The starting design was a 119-residue nanobody (VHH) modelled against the ribosomal processing cysteine protease Prp from an Oscillospiraceae bacterium. All structures and outcomes here were computed rather than measured, with effects on binding inferred from the predicted complexes. Numbering is sequential along each chain and follows no antibody scheme.

Target: MIKVTIFYQKKNSVSGFKIEGHSGYSEKGSDIVCSAVTTVAMTVVNGLTDVVGIRTKAKVCDGFLECIFPKKLSAEQEYGAKVLTDSMYLTLKNIEQQYKDYIVIIERRCSK

Starting design: QVQLVESGGGLVQPGGSLRLSCAASGFLLSDDDTYWVRQAPGKGPEWLSHMNKDGSTIKYTDSVKGRFTISRDNAKNTLYLQMNSLKPDDTAVYYCVADVDDETFDDYWGQGTQVTVSS

Folding the sequences together gives this model.
Amino acid sequence: MIKVTIFYQKKNSVSGFKIEGHSGYSEKGSDIVCSAVTTVAMTVVNGLTDVVGIRTKAKVCDGFLECIFPKKLSAEQEYGAKVLTDSMYLTLKNIEQQYKDYIVIIERRCSK
Amino acid sequence: QVQLVESGGGLVQPGGSLRLSCAASGFLLSDDDTYWVRQAPGKGPEWLSHMNKDGSTIKYTDSVKGRFTISRDNAKNTLYLQMNSLKPDDTAVYYCVADVDDETFDDYWGQGTQVTVSS
């Protein structure tokens, strides 16, 4: 299964996200669940970095994607990041609802 | 401090059974999402099973569904994986993983326990 973790700071602002594993839905190269999740995630990474202009720390390899935001964002950057990450969340929740055994979405919040 | 310790691995014949245990300390398993993950030599991690915080939702990957069962004993703060009908392809190091709400971006992993399925 694919594990999606979304990290939140206080005030429900996203501070990063991580995608781990493989769906196990189909063979590699024909797995529509893996392809859909990867496409959405990469669209958001590219949007954060190249459209909004946030200096993310991103790592991408087989079965792993991590995107960590800087601690400080401008108000414009915060707005752009929220639009992209909320859109990602909604899309990934729709995929989870259709493919319940192949994806799990976890929200991690900073205590305090 | 958060710690996860797996046990119950070993050598078993094909078709055999094992029960893995994961003792947690520094947090309550009932407060967090928990997983079993395995890693075979030369392969990436395979996320096998998920149990949500209150135990109301349990998921299995297709390769283990119907053979493996995740369970939890809240009084002992221990997570279990019952493994039945073991196959040579189940040979791996098995890890207990938890999503502990803290200020890190890391999952918490145990040290792992080796399971070897061989005749």

The nanobody lay against the target's strands. Its acidic CDR3 formed salt bridges with target Lys3, Lys18 and Arg108, while Phe105 rested on target Phe7, Ser15 and Ile68. Alongside, Lys59 of CDR2 paired with target Glu96, and framework Trp47 lay against target Lys3 and Glu20. Each trial was built on the best design so far, called the reference, and mutations were carried forward only when they produced a new reference. Residues belong to the binder unless marked as the target's.

In trial 1, Asp99Ile + Asp101Phe conferred greatly diminished predicted binding, judged against the reference. In CDR3, Asp99 had formed a salt bridge with target Lys3 and leaned on target Arg108, while the backbone of Asp101 hydrogen-bonded to target Ser111. The variant could not be placed reliably. Hydrophobic side chains may have been a poor match for this charged surface.

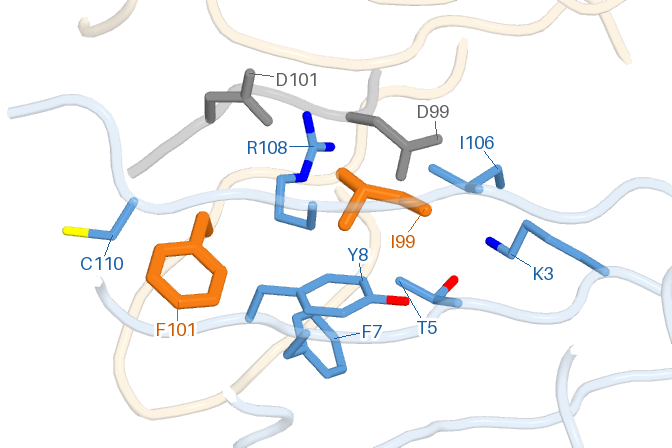
Asp99Ile + Asp101Phe near target Lys3, Arg108 and Cys110, with old side chains in gray, new ones in orange and target residues in blue. Only one of the repeated predictions is pictured each time, with dashes for its possible hydrogen bonds; some don't hold up in repeat predictions, and the text doesn't count them.

Once Thr104Ser + Asp107Asn was introduced in trial 2, the modelled interaction persisted essentially unaltered. Both positions are in CDR3. Ser104 kept the backbone hydrogen bond to target Arg108. Asn107 replaced salt bridges to target Lys3, Lys18 and Arg108 with a hydrogen bond to that Lys3. It also removed a negative charge beside target Glu20, which may have offset the loss.

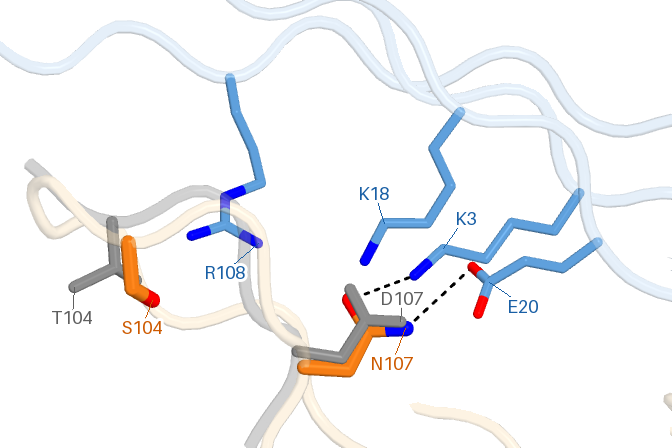
Thr104Ser + Asp107Asn with target Lys3, Lys18, Glu20 and Arg108.

The main finding for Asp102Tyr + Thr104Gln, in trial 3, was that it greatly weakened the predicted interaction. Both CDR3 residues had held target Arg108, Asp102 by a salt bridge and Thr104 through its backbone. No dependable pose emerged. Tyrosine cannot replace that charge pairing, though the longer glutamine could also have disturbed the loop.

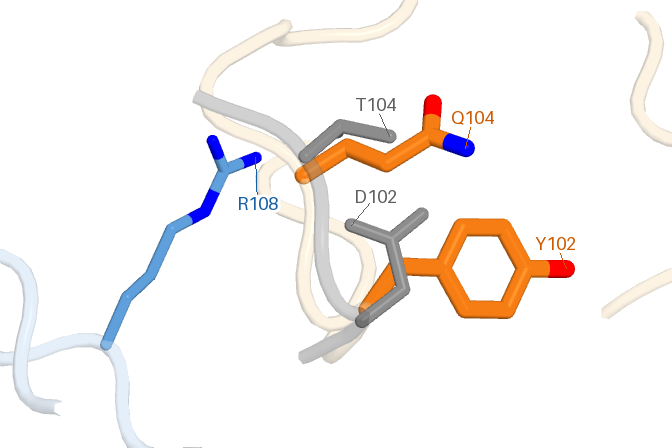
Asp102Tyr + Thr104Gln beside target Arg108.

Relative to the reference, Asp33Leu + Thr104Ile + Asp106Thr gave much poorer predicted binding in trial 4. Asp33 in CDR1 had touched target Ile106, and the backbones of CDR3 residues 104 and 106 had bonded to target Arg108. The variant's position was uncertain. Leucine might seem a natural partner for isoleucine, but any benefit could have been hidden by changes to the loop's shape.

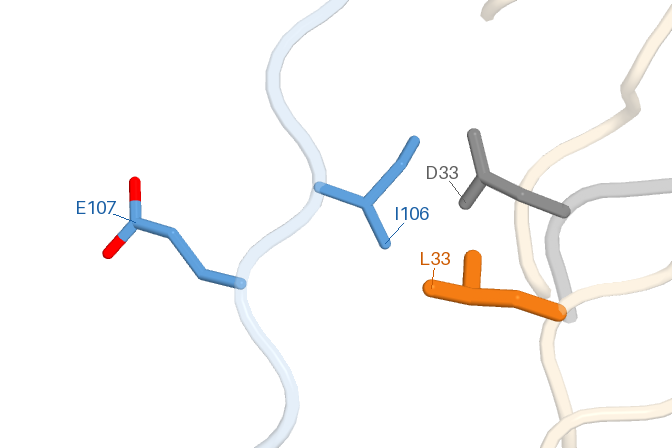
Asp33Leu near target Ile106 and Glu107.

With Asp33Glu + Asp99Gln in place for trial 5, the computed interaction weakened. No convincing arrangement showed what became of the contact between residue 33 and target Ile106. Glutamate retained the charge there, whereas neutral glutamine could not reproduce the salt bridge from Asp99 to target Lys3, making it the likelier cause.

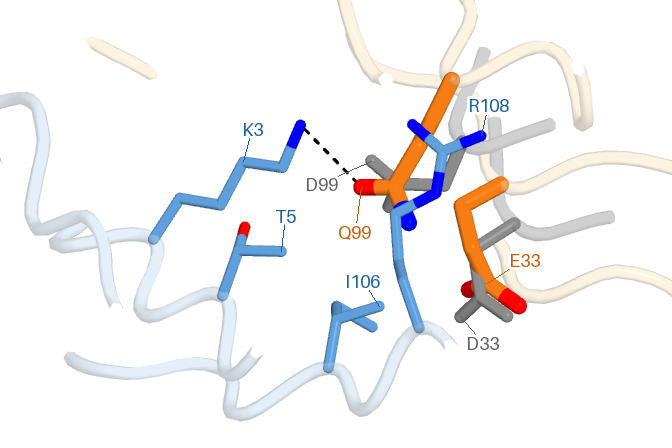
Asp33Glu + Asp99Gln near target Lys3, Ile106 and Arg108.

The effect of Tyr35Thr + Asp107Tyr in trial 6 was to weaken the predicted interaction severely. Tyr35 of CDR1 had lain against target Lys3, one of the salt-bridge partners of Asp107, and the variant found no well-defined pose. Since trial 2 had tolerated a neutral residue at 107, the added bulk there or the missing ring at 35 seemed more likely explanations than charge alone.

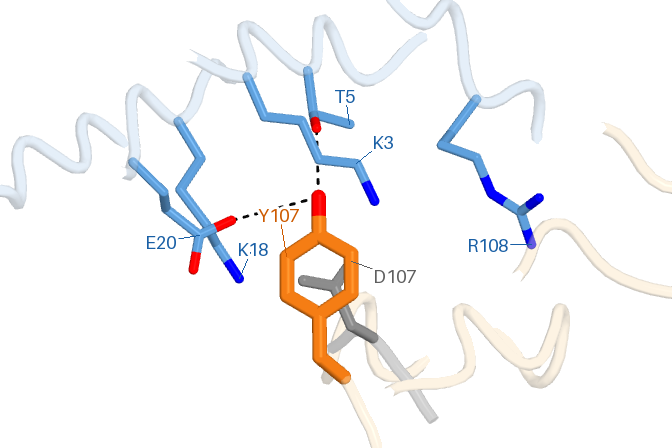
Asp107Tyr among target Lys3, Lys18, Glu20 and Arg108.

In trial 7, Lys59Val + Asp99Trp + Phe105Arg left predicted binding far below the reference. Lys59 had paired with target Glu96 and hydrogen-bonded to the backbone of target Lys100 and Ile103, which a valine side chain cannot do. The acid at 99 and the ring at 105 went too. With no trustworthy pose, the damage could not be apportioned.

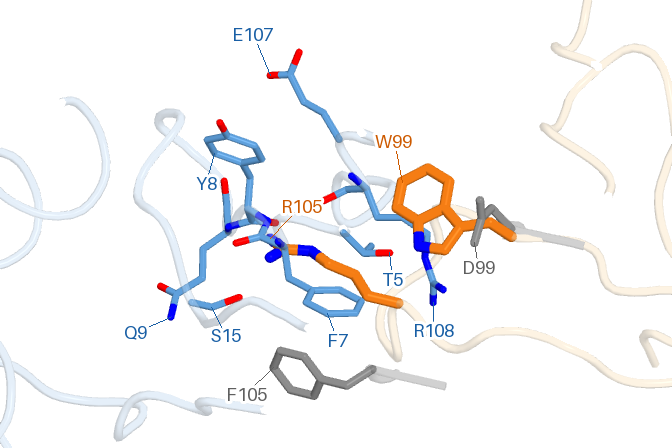
Asp99Trp + Phe105Arg near target Phe7, Ser15 and Arg108, with the variant laid onto the earlier design's pose.

After Thr104Ser + Phe105Pro was introduced in trial 8, the modelled interaction weakened. Ser104 again kept its bond to target Arg108. Pro105 still touched target Phe7 but lost target Ser15 and Ile68 and the backbone hydrogen bond to target Lys18. Asp99 also stopped leaning on target Arg108. Serine had been tolerated in trial 2, so suspicion fell on proline, which is small and lacks a backbone NH.

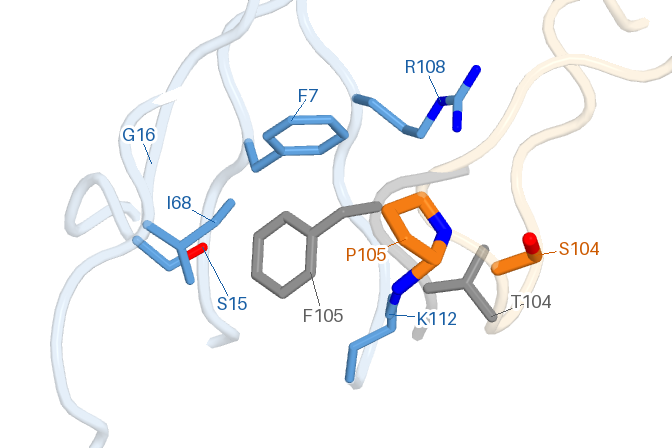
Thr104Ser + Phe105Pro with target Phe7, Ser15, Ile68 and Arg108.

What stood out about Asp99Tyr + Phe105Arg, in trial 9, was that it sharply weakened the predicted interaction. The complex was too uncertain to yield new contacts. Tyrosine removed the charge that had met target Lys3, and arginine put a positive charge where a ring had covered target Phe7 and Ile68. Either could have been responsible.

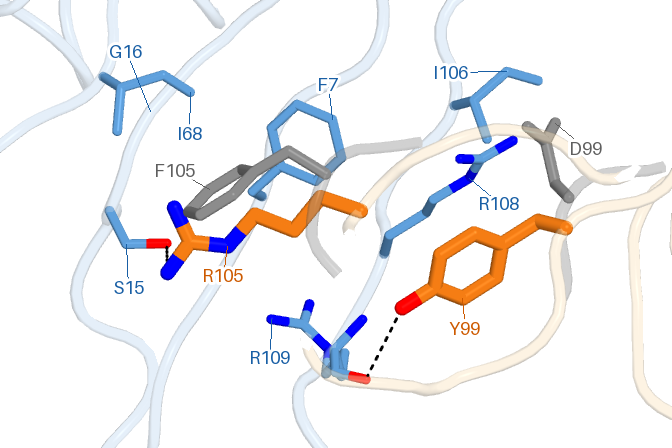
Asp99Tyr + Phe105Arg near target Phe7, Ile68 and Arg108.

Judged against the reference, Asp101Gly + Phe105Asn conferred much weaker predicted binding in trial 10. Asp101 had bonded to target Ser111 through its backbone, and Phe105 had filled the patch at target Phe7 and Ile68. No pose was credible. Glycine may have loosened the loop, while small, polar asparagine probably covered that patch poorly.

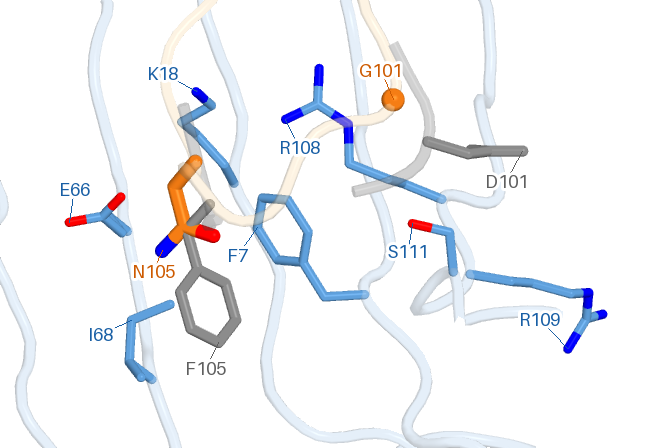
Asp101Gly + Phe105Asn near target Phe7, Ile68 and Ser111.

Once Asp33Glu + Glu103Asp was introduced in trial 11, the modelled interaction strengthened, and this variant became the reference. Glu33 stayed against target Ile106. In CDR3, Glu103 had rested on target Cys110, whereas the shorter Asp103 only grazed target Cys110 and Ser111. Asp101 gained a hydrogen bond to the backbone of target Arg109. Both mutations preserved charge, so a subtle refitting of the loops was plausible, but neither could be credited alone.

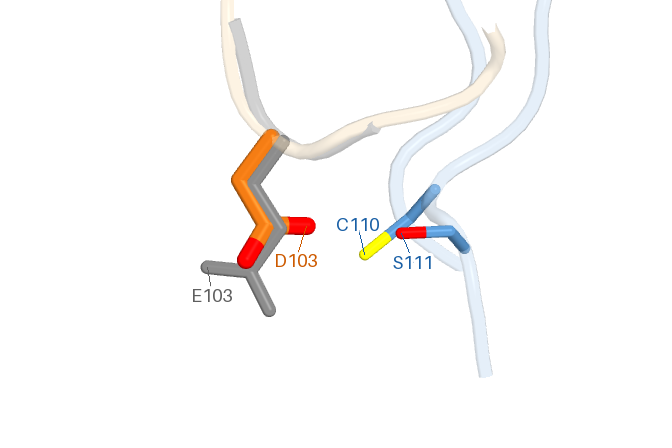
Glu103Asp beside target Cys110 and Ser111.

The upshot of Asp101Glu + Asp107Ser in trial 12 was that it left the predicted interaction about where it was. Glu101 let go of target Arg109 and merely brushed target Arg108. Ser107 exchanged salt bridges with target Lys3 and Arg108 for a hydrogen bond to the lysine. Elsewhere, Asp103 paired with target Lys112, and Phe105 shifted its backbone bond from target Lys18 to target Arg108, which Asp102 and Thr104 released. Gains and losses apparently balanced.

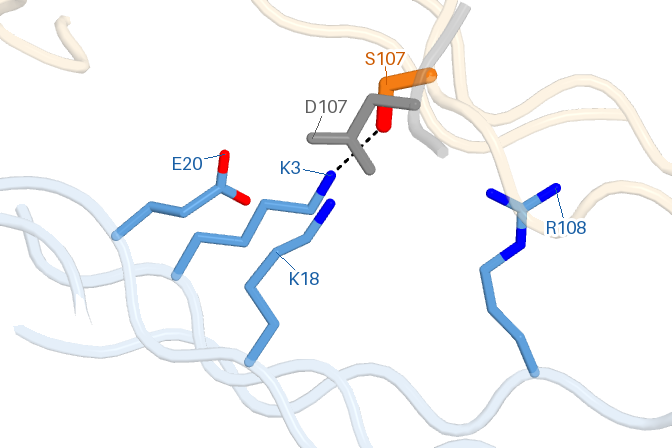
Asp107Ser with target Lys3, Lys18, Glu20 and Arg108.

Compared with the reference, Tyr35Ala + Asp99Gly conferred diminished predicted binding in trial 13. Ala35 no longer reached target Lys3. Gly99 lost the salt bridges that Asp99 made in this reference to target Lys3 and Arg108. Val100 also lost its bond to that arginine, and Lys59 left target Lys100. New contacts, including a salt bridge from Glu33 to target Arg108, evidently did not compensate.

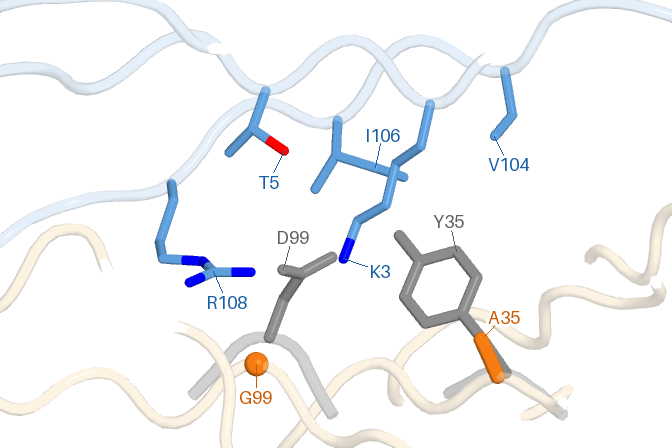
Tyr35Ala + Asp99Gly near target Lys3, Ile106 and Arg108.

When Asp99His + Phe105Tyr was introduced in trial 14, the computed interaction weakened greatly. The variant had no reliable placement. Histidine, mostly neutral, could not replace an acid between target Lys3 and Arg108. Tyrosine retained a ring for target Phe7 and Ile68 and was chemically the milder change, although this trial could not separate the two.

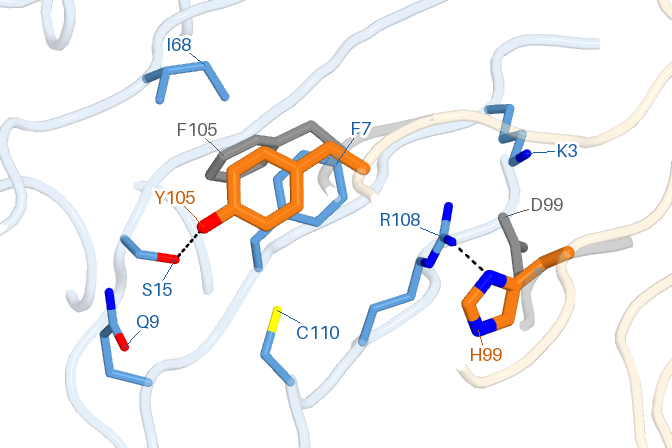
Asp99His + Phe105Tyr near target Lys3, Phe7, Ser15 and Arg108.

The point about Val100Leu + Asp103Ser, in trial 15, was that it left the predicted interaction largely alone. In CDR3, Leu100 kept the backbone bond to target Arg108, and Ser103 was as marginal at target Cys110 as aspartate had been. Asp101 picked up contacts with target Cys110 and Ser111, while Asp107 lost its salt bridge to target Arg108. Neither mutated side chain appeared to carry much of the interface.

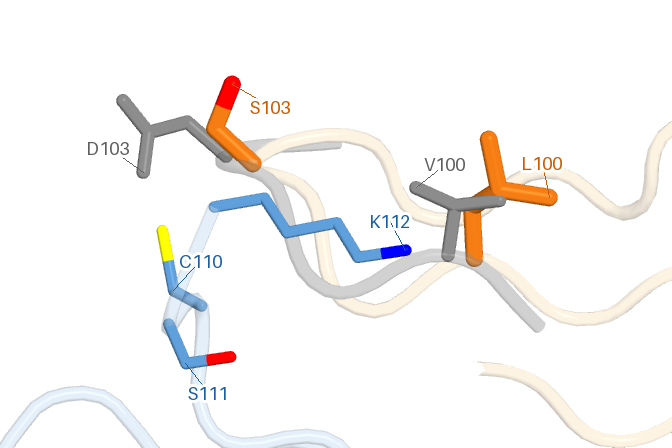
Val100Leu + Asp103Ser near target Cys110, Ser111 and Lys112.

Set against the reference, Glu33Trp + His50Trp + Asp101Gln gave far weaker predicted binding in trial 16. Glu33 had touched target Ile106, His50 of CDR2 had touched target Val104, and Asp101 had held target Arg109. No clear pose resulted. Those first two target residues are hydrophobic, but a pair of tryptophans may have been too bulky for the space.

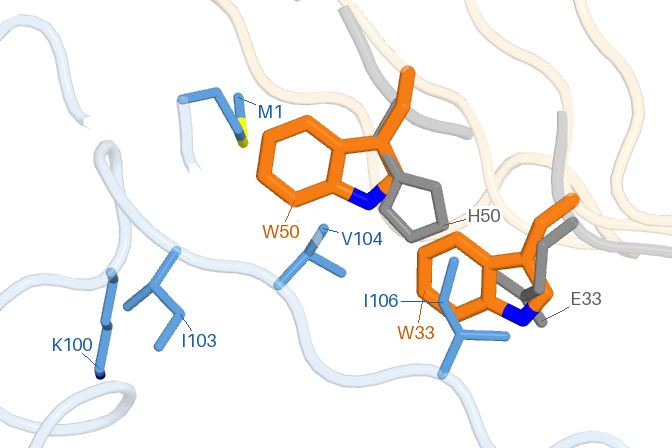
Glu33Trp + His50Trp near target Met1, Val104 and Ile106.

With Asp101Glu + Phe105Tyr + Asp107Ser introduced in trial 17, the modelled interaction strengthened, giving a new reference. Tyr105 kept the packing against target Phe7 and Ile68 and the backbone bond to target Lys18, and added a hydrogen bond to target Ser15. Glu101 only skimmed target Arg108 and Arg109, and Ser107 again traded its salt bridges for a hydrogen bond to target Lys3. Asp106 gained a salt bridge to target Lys18, albeit near target Glu66, while Asp99 lost the one to target Arg108.

Trial 12 had tested the other two mutations on the same reference without benefit, so Phe105Tyr made the difference in this background, probably through its hydroxyl. That also pointed to His99 as the problem in trial 14.

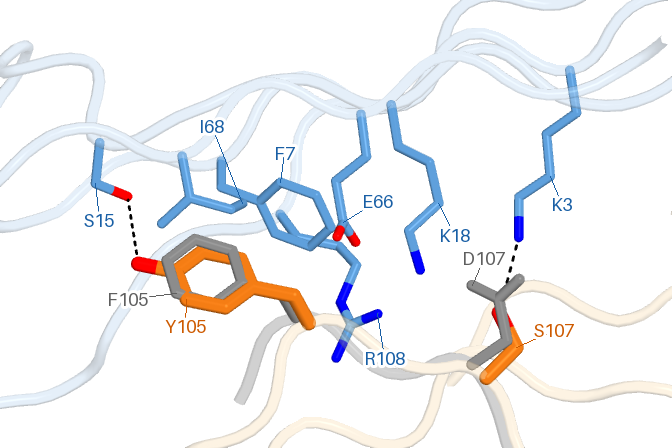
Phe105Tyr + Asp107Ser with target Lys3, Phe7, Ser15, Lys18 and Ile68.

The result for Leu28Thr + Asp54Ser + Ser56Thr in trial 18 was that it left the predicted interaction practically unchanged. Position 28 in CDR1 and positions 54 and 56 in CDR2 made no lasting contact with the target before or after, which probably explained the indifference.

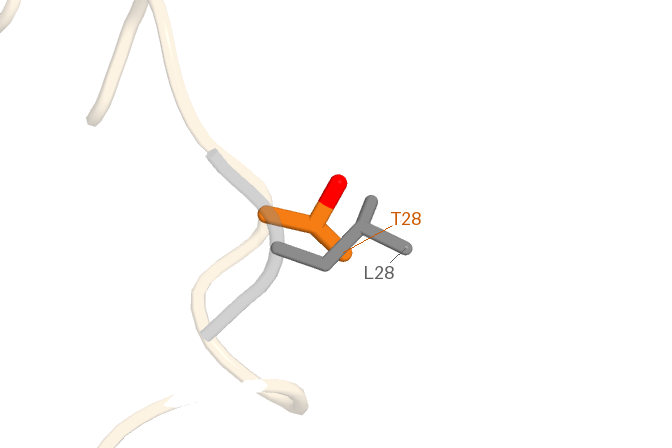
Leu28Thr, with no target residue close enough to be drawn.

The best design overall came from trial 17 and carried Asp33Glu + Asp101Glu + Glu103Asp + Phe105Tyr + Asp107Ser. Its predicted binding was far better than that of the starting design, although the modelled interface was only moderately confident.

Final design: QVQLVESGGGLVQPGGSLRLSCAASGFLLSDDETYWVRQAPGKGPEWLSHMNKDGSTIKYTDSVKGRFTISRDNAKNTLYLQMNSLKPDDTAVYYCVADVEDDTYDSYWGQGTQVTVSS

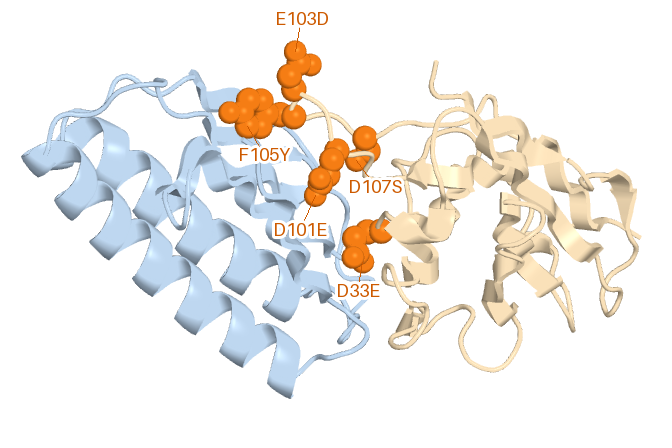
The final complex, with the target in pale blue, the binder in pale orange and side chains that differ from the start as orange spheres.

Overall, the predictions favored an aromatic residue at 105 over target Phe7 and Ile68, preferably a tyrosine able to reach target Ser15. They favored aspartate at 99 opposite target Lys3: every variant that replaced it fared worse, though each carried other mutations too. Target Arg108 was best served by a CDR3 offering Asp102 as a charge partner and backbone bonds from residues 100, 104 and 106. Small polar residues sufficed at 103, 104 and 107.

Outside CDR3, the favored design kept Tyr35 and Trp47 against target Lys3, Glu33 and His50 against target Ile106, Lys59 paired with target Glu96, and framework Lys65 paired with target Asp101. The predictions argued against combinations that replaced the interface acids with bulky hydrophobic residues, removed the ring at 35 or 105, or crowded 33 and 50 with tryptophan.